Researcher: A lone histidine sits among the hydrophobic side chains at this site on the PpiC domain of the chaperone SurA from Colwellia psychrerythraea.

The target is: NVEYHLGHILIEFPADASQEDLAAAKTRATKVVELLNDGSDFAKIAITSSGDANALKGGDLGWKNINEMPTLFSELINDKPKDTIVGPIRTGLGYSIVKVLD

The starting antibody Fv is: VH: EVQLVESGGGLVQPGGSLRLSCAASGFTVSGYPMNWVRQAPGKGLEWVGEIESKTDGGTTHYAESVKGRFTISRDDSKNSLYLQMNSLKTEDTAVYYCARAIGGRPRPGRPYDYKDPWGQGTTVTVSS VL: DIVMTQTPLSLSVTPGQPASISCKSSQSLLIFGGLTGLNWVLQKPGQSPQRLIYEASNRDSGVPDRFSGSGSGTDFTLKISRVEAEDVGVYYCMQNLDGLTFGQGTKLEIK

Structure prediction before any mutation:
Amino acid sequence: NVEYHLGHILIEFPADASQEDLAAAKTRATKVVELLNDGSDFAKIAITSSGDANALKGGDLGWKNINEMPTLFSELINDKPKDTIVGPIRTGLGYSIVKVLD
Amino acid sequence: EVQLVESGGGLVQPGGSLRLSCAASGFTVSGYPMNWVRQAPGKGLEWVGEIESKTDGGTTHYAESVKGRFTISRDDSKNSLYLQMNSLKTEDTAVYYCARAIGGRPRPGRPYDYKDPWGQGTTVTVSS
Amino acid sequence: DIVMTQTPLSLSVTPGQPASISCKSSQSLLIFGGLTGLNWVLQKPGQSPQRLIYEASNRDSGVPDRFSGSGSGTDFTLKISRVEAEDVGVYYCMQNLDGLTFGQGTKLEIK
């Protein structure tokens, strides 16, 4: 069983989003990835930017089993080194951004 | 006020081709993810494929059942979505709908009366 | 592709009685942070599909509280505590995590 210590940020959009709302969500997601790749603190950005339940914990998901996640994510995370930023990934829930913490 | 109208359906023999059109009004097609969904007689809804918004790169994705045979495209100047269907099979017989499906979460504190638009459908019959 | 399997395919229910619909997915729809890409939609006769439940258990705004969703991972349930005449139509589970895939549909009729 392969496990990864992961962080997650969700950039959400409303169900009745205008095209401007969707473009803004994409711009925000792209900016978050840029800041993370430039060395910004993942936990701080998650607290201020993430719409998921772990935002207040700095986006920390704990250890996750690669076999218990959707193939959309597992294929992108598998064999990635520590500090890899994956995303933004467009889903029906929003844009997901994942960091391999360990 | 937002509307989608499909056209181009008809009767075609197996192996044939058809091009379906979806004309949009009330919103700009290129700003949203757009989908084709079909419903065979007496059956449920089946996703056919999508084209992403222009901002998301405009890439297309297809169900395995149609991959390699169907192509989705968009013409921004006509605010229209297209489905090119080649190598048609009898199991492709269905009513075809175009649909906008944003996803997302409801806005806090607002009454919900929002519906993503679907067209009325256009019928494709593949028969000898 | 993610396959969605729905049971039953048809329900005939006396008004005021409960109804329950099950949905199974071919892979987990649970993503990070407790997010689940499972939705329930209703297509009433002559209308376009309308989302009732998003992220497995959250009602969309304005959806009556007699509708509830539950489940996680691969197994999900929609319950209607007291079926009303306005609830007739076809119910689909739908995943929107990776593409868009529907269950076969459950036709709900009033007995």
């Amino acid at each position: 069983n392969v496990e990864y210590h992961l962080g997650h940020i969700l950039i959400e959009f409303p169900a009745d989003a205008s095209q401007e709302d969707l473009a803004a969500a994409k711009t925000r997601a792209t900016k978050v990835v840029e800041l993370l790749n430039d060395g910004s603190d993942f936990a701080k950005i998650a607290i201020t930017s993430s719409g998921d339940a772990n935002a207040l914990k700095g986006g920390d998901l704990g250890w996750k089993n690669i076999n218990e996640m959707p193939t959309l994510f597992s294929e992108l995370i598998n064999d990635k080194p520590k500090d890899t930023i994956v995303g933004p990934i467009r889903t029906g829930l929003g844009y997901s951004i994942v960091k391999v913490l360990d | 006020e937002v509307q989608l109208v499909e056209s181009g359906g008809g009767l075609v023999q197996p192996g044939g081709s058809l091009r379906l059109s979806c004309a949009a009004s009330g919103f700009t097609v290129s700003g949203y993810p757009m989908n084709w969904v079909r419903q065979a007689p007496g059956k449920g809804l089946e996703w056919v494929g999508e084209i992403e918004s222009k901002t998301d790169g405009g890439t297309t994705h297809y169900a395995e059942s149609v991959k390699g045979r169907f192509t989705i495209s968009r013409d921004d100047s006509k605010n229209s979505l297209y489905l090119q269907m080649n190598s048609l099979k009898t199991e492709d017989t269905a009513v075809y709908y175009c649909a906008r499906a944003i996803g997302g979460r409801p806005r806090p504190g607002r009454p919900y009366d929002y519906k993503d638009p679907w067209g009325q459908g256009t019928t494709v019959t593949v028969s000898s | 592709d993610i396959v969605m399997t729905q049971t039953p395919l048809s329900l005939s229910v006396t008004p005021g009685q409960p109804a329950s619909i099950s949905c199974k997915s071919s892979q987990s729809l649970l993503i990070f942070g407790g997010l689940t890409g499972l939705n329930w939609v209703l297509q009433k006769p002559g209308q376009s599909p309308q989302r009732l439940i998003y992220e497995a258990s959250n009602r969309d705004s304005g959806v009556p509280d007699r509708f509830s969703g539950s489940g996680s991972g691969t197994d999900f349930t929609l319950k209607i505590s007291r079926v009303e005449a306005e609830d007739v139509g076809v119910y689909y589970c739908m995943q929107n995590l990776d593409g868009l895939t529907f269950g076969q549909g459950t036709k709900l009729e009033i007995k």

Modeller: Every structure and binding outcome here is computed, not measured. H: and L: mark the antibody's heavy and light chains, each numbered sequentially; unprefixed residues are the target's. Each step modifies the baseline, the best design so far, and mutations carry forward only where I say so.

Researcher: What about glutamine in place of H:Thr55, serine in place of L:Gln27 and isoleucine in place of L:Leu35?

Modeller: The threonine touches Lys26, L:Gln27 hydrogen-bonds to Thr71, and the leucine meets Leu10, Asp52 and Leu93. A weaker binder is expected. H:Gln55 adds helix contacts, but losing the Thr71 bonds may outweigh them.

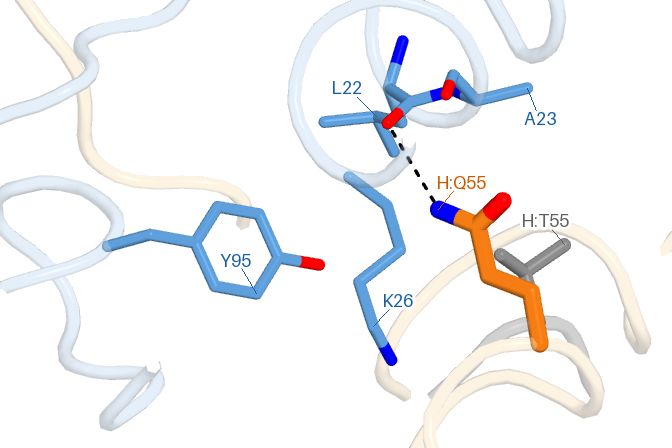
Glutamine (orange) in place of H:Thr55 (gray), with target residues Leu22, Ala23 and Lys26 (blue). Dashes in these pictures mark polar contacts in a single prediction; only those that persist from model to model count as bonds in the text.

Researcher: And proline in place of L:Leu35, alone?

Modeller: Expected binding is about unchanged. Proline keeps only Leu93, suggesting leucine's Leu10 and Asp52 contacts contribute little.

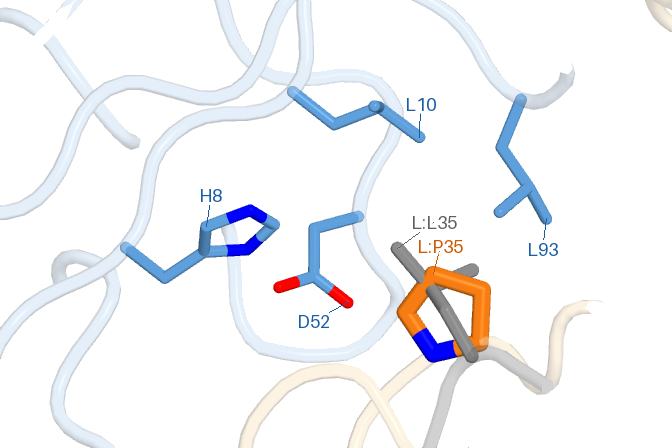
Proline in place of L:Leu35, with Leu10, Asp52 and Leu93.

Researcher: Aspartate in place of H:Pro33, asparagine in place of L:Gly33 and tyrosine in place of L:Asn96?

Modeller: The proline and glycine graze the target; L:Asn96 bonds to Gly92's backbone. This is expected to be a far weaker binder. Despite new contacts with Arg90, Lys64 and Leu93, H:Tyr32 loses Gln19 and Leu22, a possible cause.

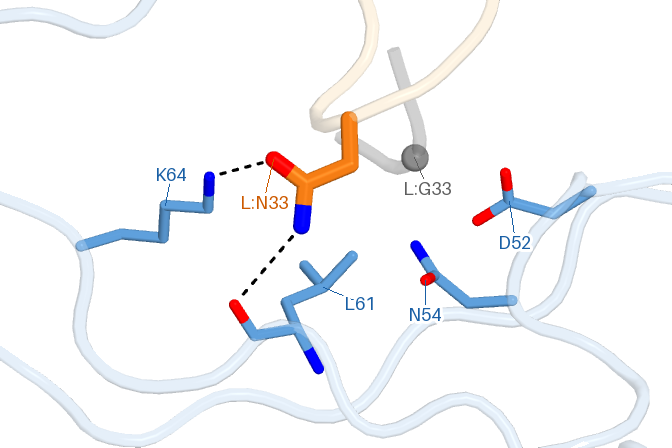
Asparagine in place of L:Gly33, with Leu61 and Lys64.

Researcher: Methionine in place of H:Tyr32, lysine in place of H:Asp56 and phenylalanine in place of L:Leu97?

Modeller: The tyrosine lies against the Gln19 helix, the aspartate pairs with Lys26 and Arg90, and the leucine covers Pro70, Leu72 and Thr91. Expect a far weaker binder. No reliable pose emerges, though lysine plausibly repels those positive partners.

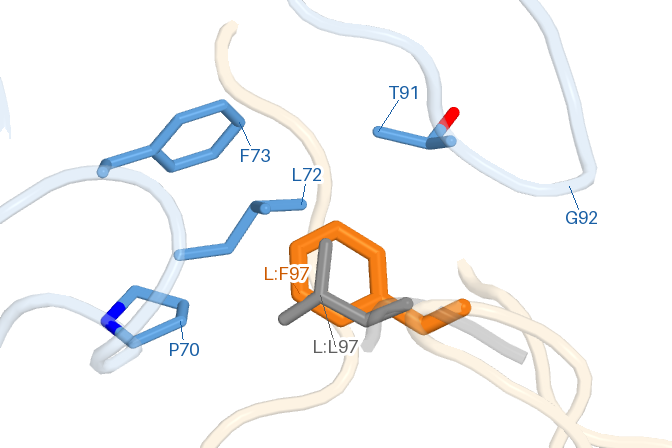
Phenylalanine in place of L:Leu97, with Pro70, Leu72 and Thr91.

Researcher: Glutamate in place of L:Asp98, which rests on Leu72?

Modeller: The expectation is a weaker binder. Glutamate scarcely reaches Leu72, and heavy-chain contacts rearrange, so its extra length may shift the fit.

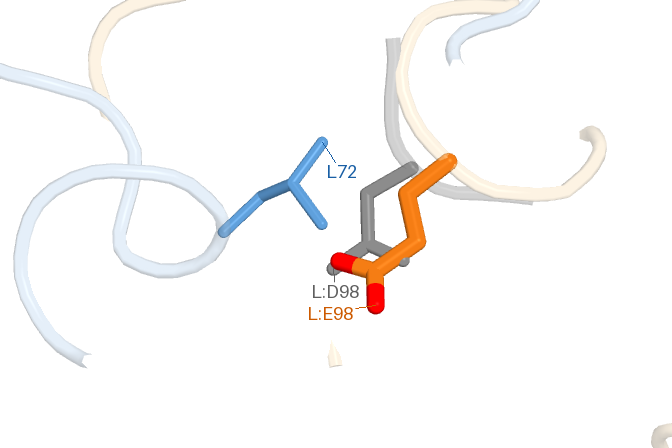
Glutamate in place of L:Asp98, with Leu72.

Researcher: Glycine in place of H:Arg107, lysine in place of L:Gln27 and leucine in place of L:Ile31?

Modeller: The arginine pairs with Asp16 and Asp21, the glutamine bonds to Thr71, and the isoleucine touches Pro70 and Phe73. A much weaker binder is expected. L:Leu31 reaches Leu93, but those salt bridges and hydrogen bonds vanish, probably at considerable cost.

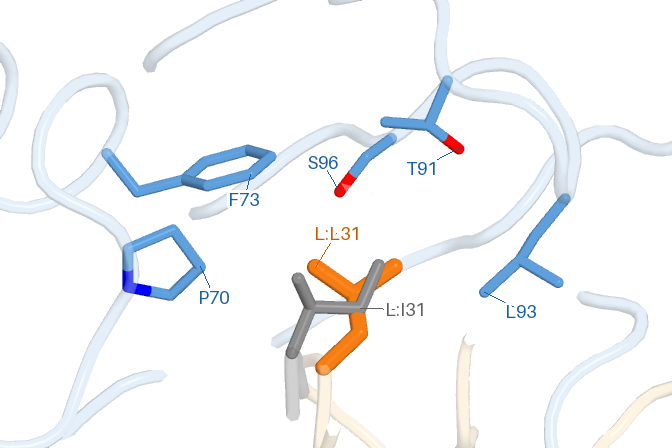
Leucine in place of L:Ile31, with Pro70, Phe73 and Leu93.

Researcher: Glutamate in place of H:Asp56, tryptophan in place of H:Arg105 and leucine in place of L:Phe32?

Modeller: The aspartate bridges Lys26 and Arg90, H:Arg105 pairs with Glu12, and the phenylalanine fills the hydrophobic patch around His8. This step is expected to give a weaker binder. Tryptophan lies against Glu12, Phe13 and Pro14, and leucine covers less of the patch. Lost salt bridges to Lys26 and Glu12 may be responsible.

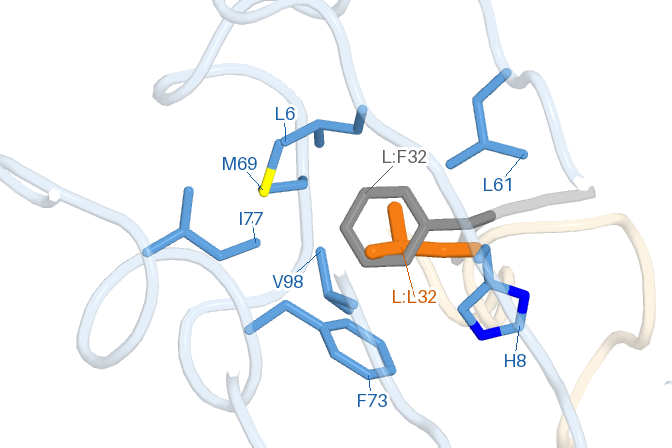
Leucine in place of L:Phe32, with His8, Leu61 and Phe73.

Researcher: Tryptophan in place of H:Gly103, which skims the Phe13 loop and Gly92?

Modeller: It is expected to be a weaker binder, with some doubt. The ring only brushes Gly92, and H:Gly104 loses its backbone bond there, suggesting that bulk distorts CDR-H3.

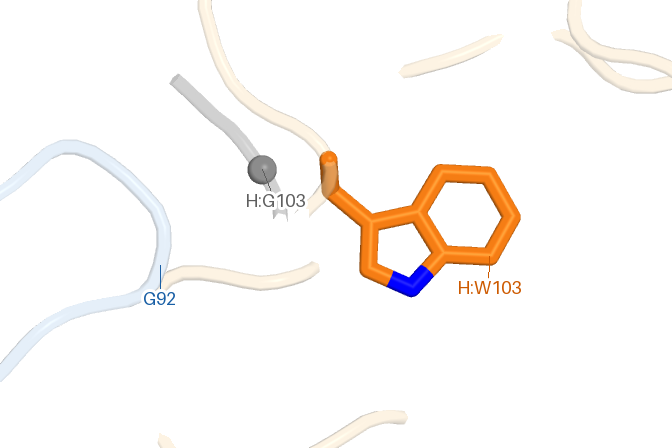
Tryptophan in place of H:Gly103, with Gly92.

Researcher: Valine in place of H:Ile102, which contacts Phe13 and Ala17?

Modeller: Probably a weaker binder, by prediction. Valine touches Phe13 and Leu22, and its backbone bonds to Arg90. Meanwhile H:Asp113 approaches Asp16, possibly causing repulsion.

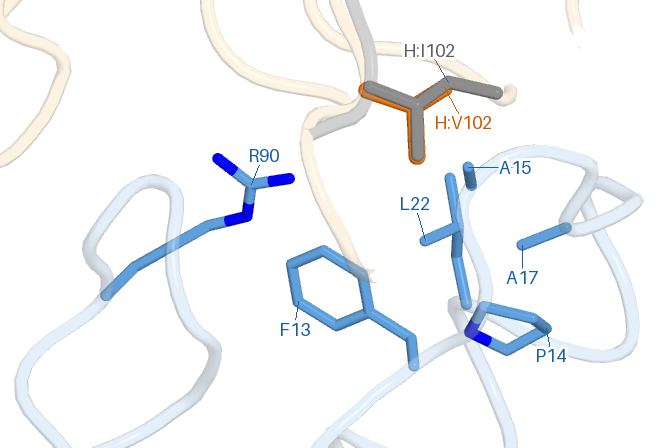
Valine in place of H:Ile102, with Phe13, Ala17 and Leu22.

Researcher: Glutamine in place of both H:Thr28 and H:Asp56, with isoleucine in place of H:Gly103?

Modeller: Only the aspartate is firmly engaged, with Lys26, Arg90 and Tyr95. Expect a weaker binder. Isoleucine finds Leu22 and H:Gln28 grazes Gln19, but H:Gln56 makes just a backbone bond to Lys26; the missing charge likely matters.

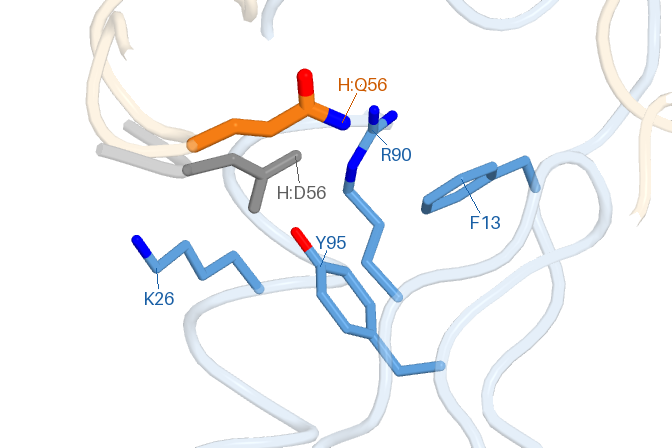
Glutamine in place of H:Asp56, with Lys26, Arg90 and Tyr95.

Researcher: Valine in place of H:Ile102, leucine in place of L:Phe32 and alanine in place of L:Gly37?

Modeller: The isoleucine touches Phe13 and Ala17, the phenylalanine occupies the His8 patch, and the glycine grazes Leu93. This is expected to be a stronger binder and becomes the baseline. Valine meets Phe13 and Leu22, leucine retains most of the patch, and alanine still only grazes Leu93. These contacts don't explain the gain.

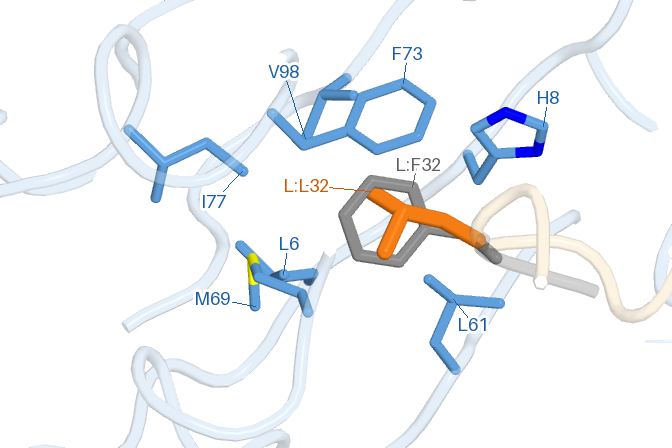
Leucine in place of L:Phe32, with His8, Met69 and Val98.

Researcher: Arginine in place of L:Leu35, which now touches only Leu93?

Modeller: A stronger binder is expected, so the mutation stays. Arginine lies along Leu10 and Leu93, pairs with Glu12 and bonds to Gly51's backbone. Its hydrocarbon stem and charged tip apparently suit this mixed surface.

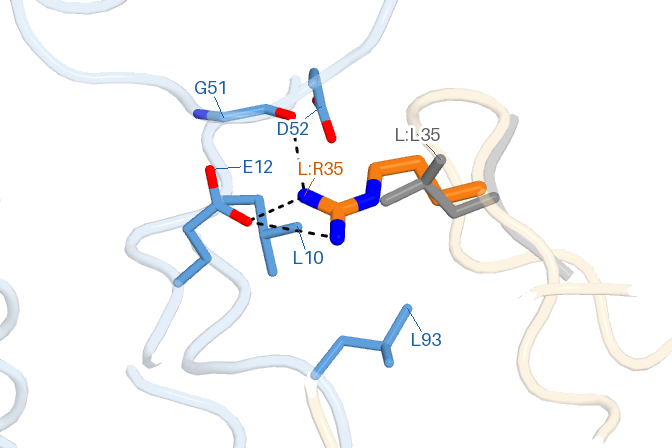
Arginine in place of L:Leu35, with Leu10, Glu12 and Gly51.

Researcher: Isoleucine in place of H:Gly103, whose backbone now bonds to Ala15?

Modeller: That is expected to make a weaker binder. Isoleucine touches Gly92, but the bond disappears and H:Val102 loses its packing, suggesting a displaced loop.

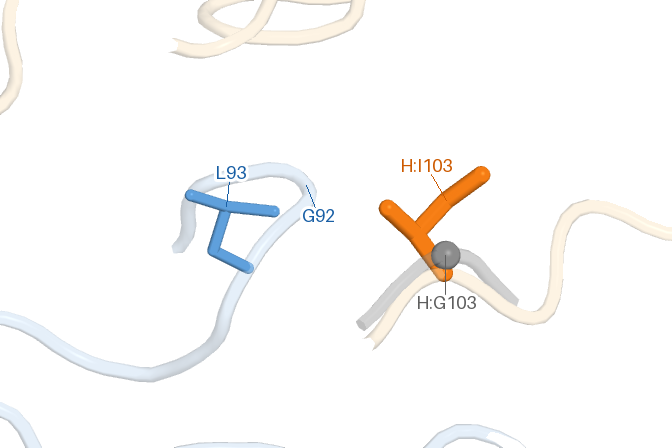
Isoleucine in place of H:Gly103, with Gly92 and Leu93.

Researcher: Isoleucine in place of H:Val102, which contacts Phe13 and Leu22?

Modeller: An about equally strong binder is expected, and valine stays. Isoleucine keeps Phe13 and trades Leu22 for Ala15, so either seems to fit.

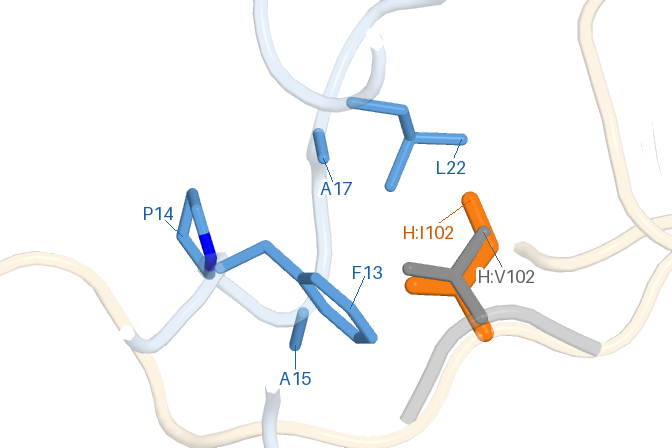
Isoleucine in place of H:Val102, with Phe13, Ala15 and Leu22.

Researcher: Phenylalanine in place of H:Gly103, leucine in place of H:Arg105 and histidine in place of L:Asn96?

Modeller: The originals engage Ala15, Glu12 and Gly92, respectively. The result is expected to be a weaker binder. Phenylalanine reaches Phe13 and Gly92, and histidine adds Leu93, but leucine cannot form the Glu12 salt bridge, which may contribute.

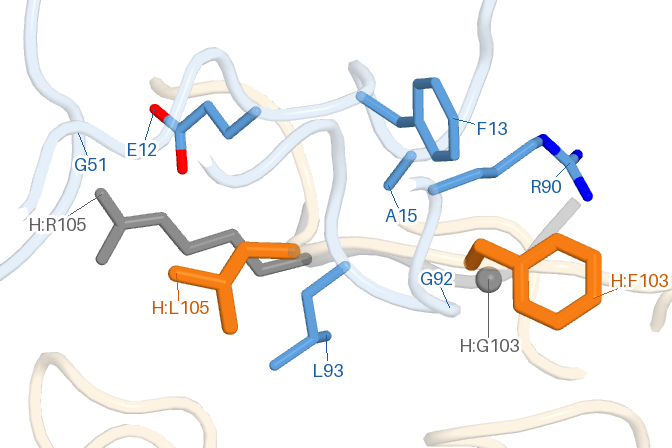
Phenylalanine in place of H:Gly103 and leucine in place of H:Arg105, with Glu12, Phe13 and Gly92.

Researcher: Methionine in place of L:Gln27, threonine in place of L:Ser28 and valine in place of L:Ile31?

Modeller: The glutamine bonds to Thr71, the serine skims Glu68 and Pro70, and the isoleucine touches Thr91 and Leu93. A weaker binder is the expectation. Methionine and threonine settle on Pro70 and valine keeps Leu93, seemingly poor compensation for the Thr71 bonds.

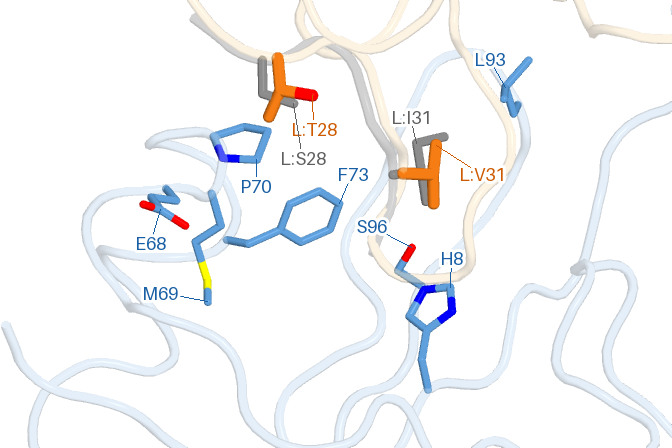
Valine in place of L:Ile31 and threonine in place of L:Ser28, with Pro70 and Leu93.

Researcher: Phenylalanine in place of H:Tyr114, serine in place of L:Gln27 and methionine in place of L:Ser28?

Modeller: The tyrosine covers Ala15 and Asp16, the glutamine holds Thr71, and L:Ser28 grazes Pro70. Expect a weaker binder. Methionine rests on Pro70, phenylalanine loses Asp16, and L:Ser27 appears too short to bond to Thr71.

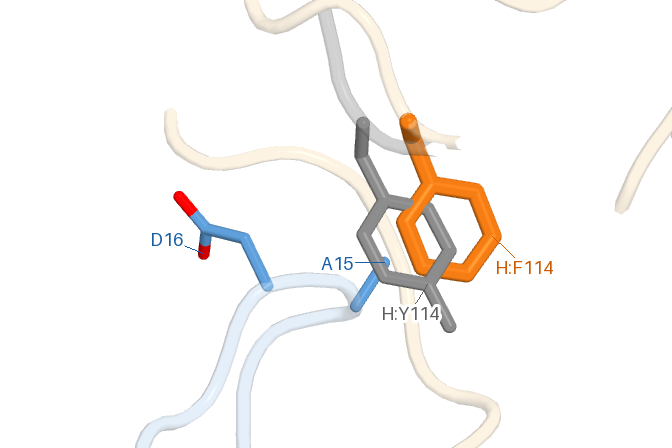
Phenylalanine in place of H:Tyr114, with Ala15 and Asp16.

Researcher: Valine in place of both H:Thr55 and L:Ile31, with arginine in place of H:Pro111?

Modeller: The threonine touches Ala23 and Lys26, the isoleucine Thr91 and Leu93, and the proline nothing consistently. This is expected to be a slightly stronger binder, and all three carry forward. H:Val55 keeps Ala23 and bonds through its backbone to Lys26, L:Val31 keeps Leu93, and arginine finds no lasting partner. The cause is unclear.

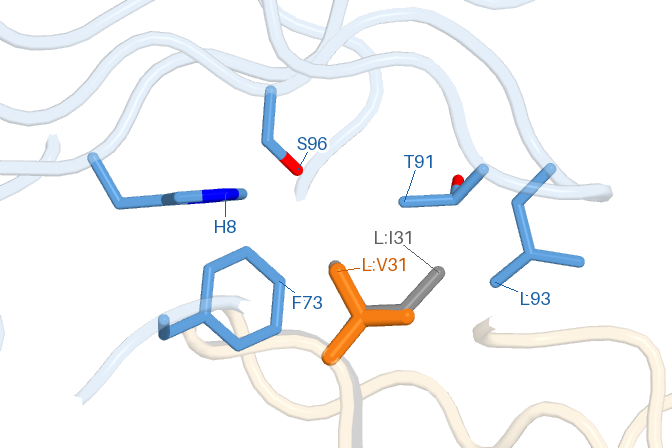
Valine in place of L:Ile31, with Thr91 and Leu93.

Researcher: Serine in place of H:Val55, proline in place of H:Gly103 and phenylalanine in place of L:Leu32?

Modeller: The valine meets Ala23 and Lys26, the glycine skims the Phe13 loop, and the leucine occupies the His8 patch. A weaker binder is expected. Proline and phenylalanine add contacts, but serine nearly leaves the helix and H:Val102 slips off Phe13 and Leu22, perhaps costing more.

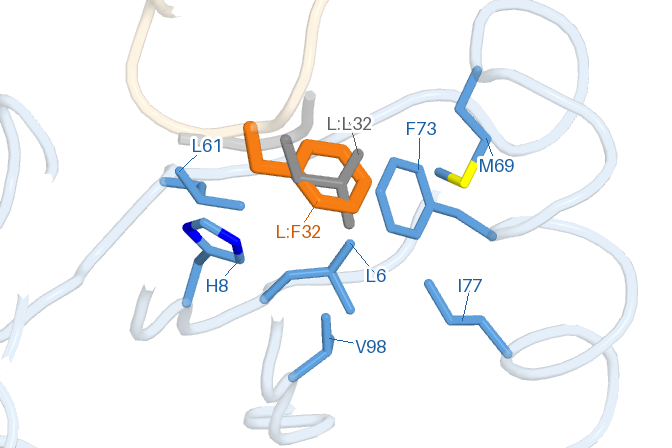
Phenylalanine in place of L:Leu32, with Leu6, His8 and Ile77.

Researcher: Which design is best overall?

Modeller: The baseline carrying H:Val55, H:Val102, H:Arg111, L:Val31, L:Leu32, L:Arg35 and L:Ala37, which is expected to be a far stronger binder than the start.

Its sequence is: VH: EVQLVESGGGLVQPGGSLRLSCAASGFTVSGYPMNWVRQAPGKGLEWVGEIESKVDGGTTHYAESVKGRFTISRDDSKNSLYLQMNSLKTEDTAVYYCARAVGGRPRPGRRYDYKDPWGQGTTVTVSS VL: DIVMTQTPLSLSVTPGQPASISCKSSQSLLVLGGRTALNWVLQKPGQSPQRLIYEASNRDSGVPDRFSGSGSGTDFTLKISRVEAEDVGVYYCMQNLDGLTFGQGTKLEIK

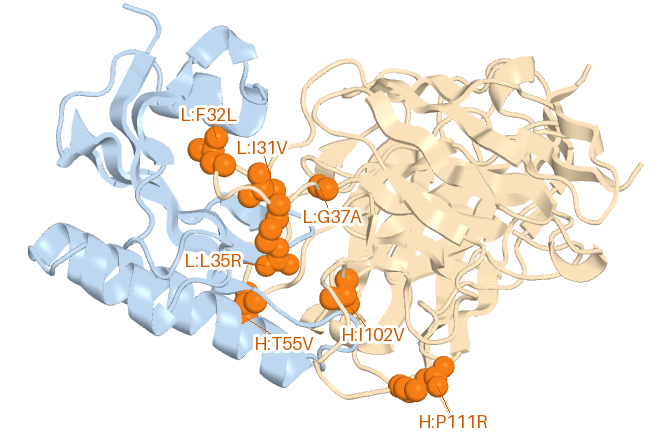
The final complex, target pale blue and binder pale orange, with side chains that differ from the start as orange spheres.

Researcher: What does this target want from a binder?

Modeller: The predictions favor complementary charges around a hydrophobic center. L:Arg35, facing Glu12, is the only gain isolated to one mutation. Combined mutations also support H:Arg105 against Glu12, H:Arg107 against Asp16 and Asp21, H:Asp56 against Lys26 and Arg90, and L:Gln27 hydrogen-bonding to Thr71.

For packing, they favor leucine at L:32 on the His8 patch and valine or isoleucine at H:102 against Phe13, with H:Tyr32 and L:Leu97 retained. They disfavor removing those salt bridges, lengthening L:Asp98 or replacing H:Gly103, where every substitution comes in a design predicted to be weaker, or probably so.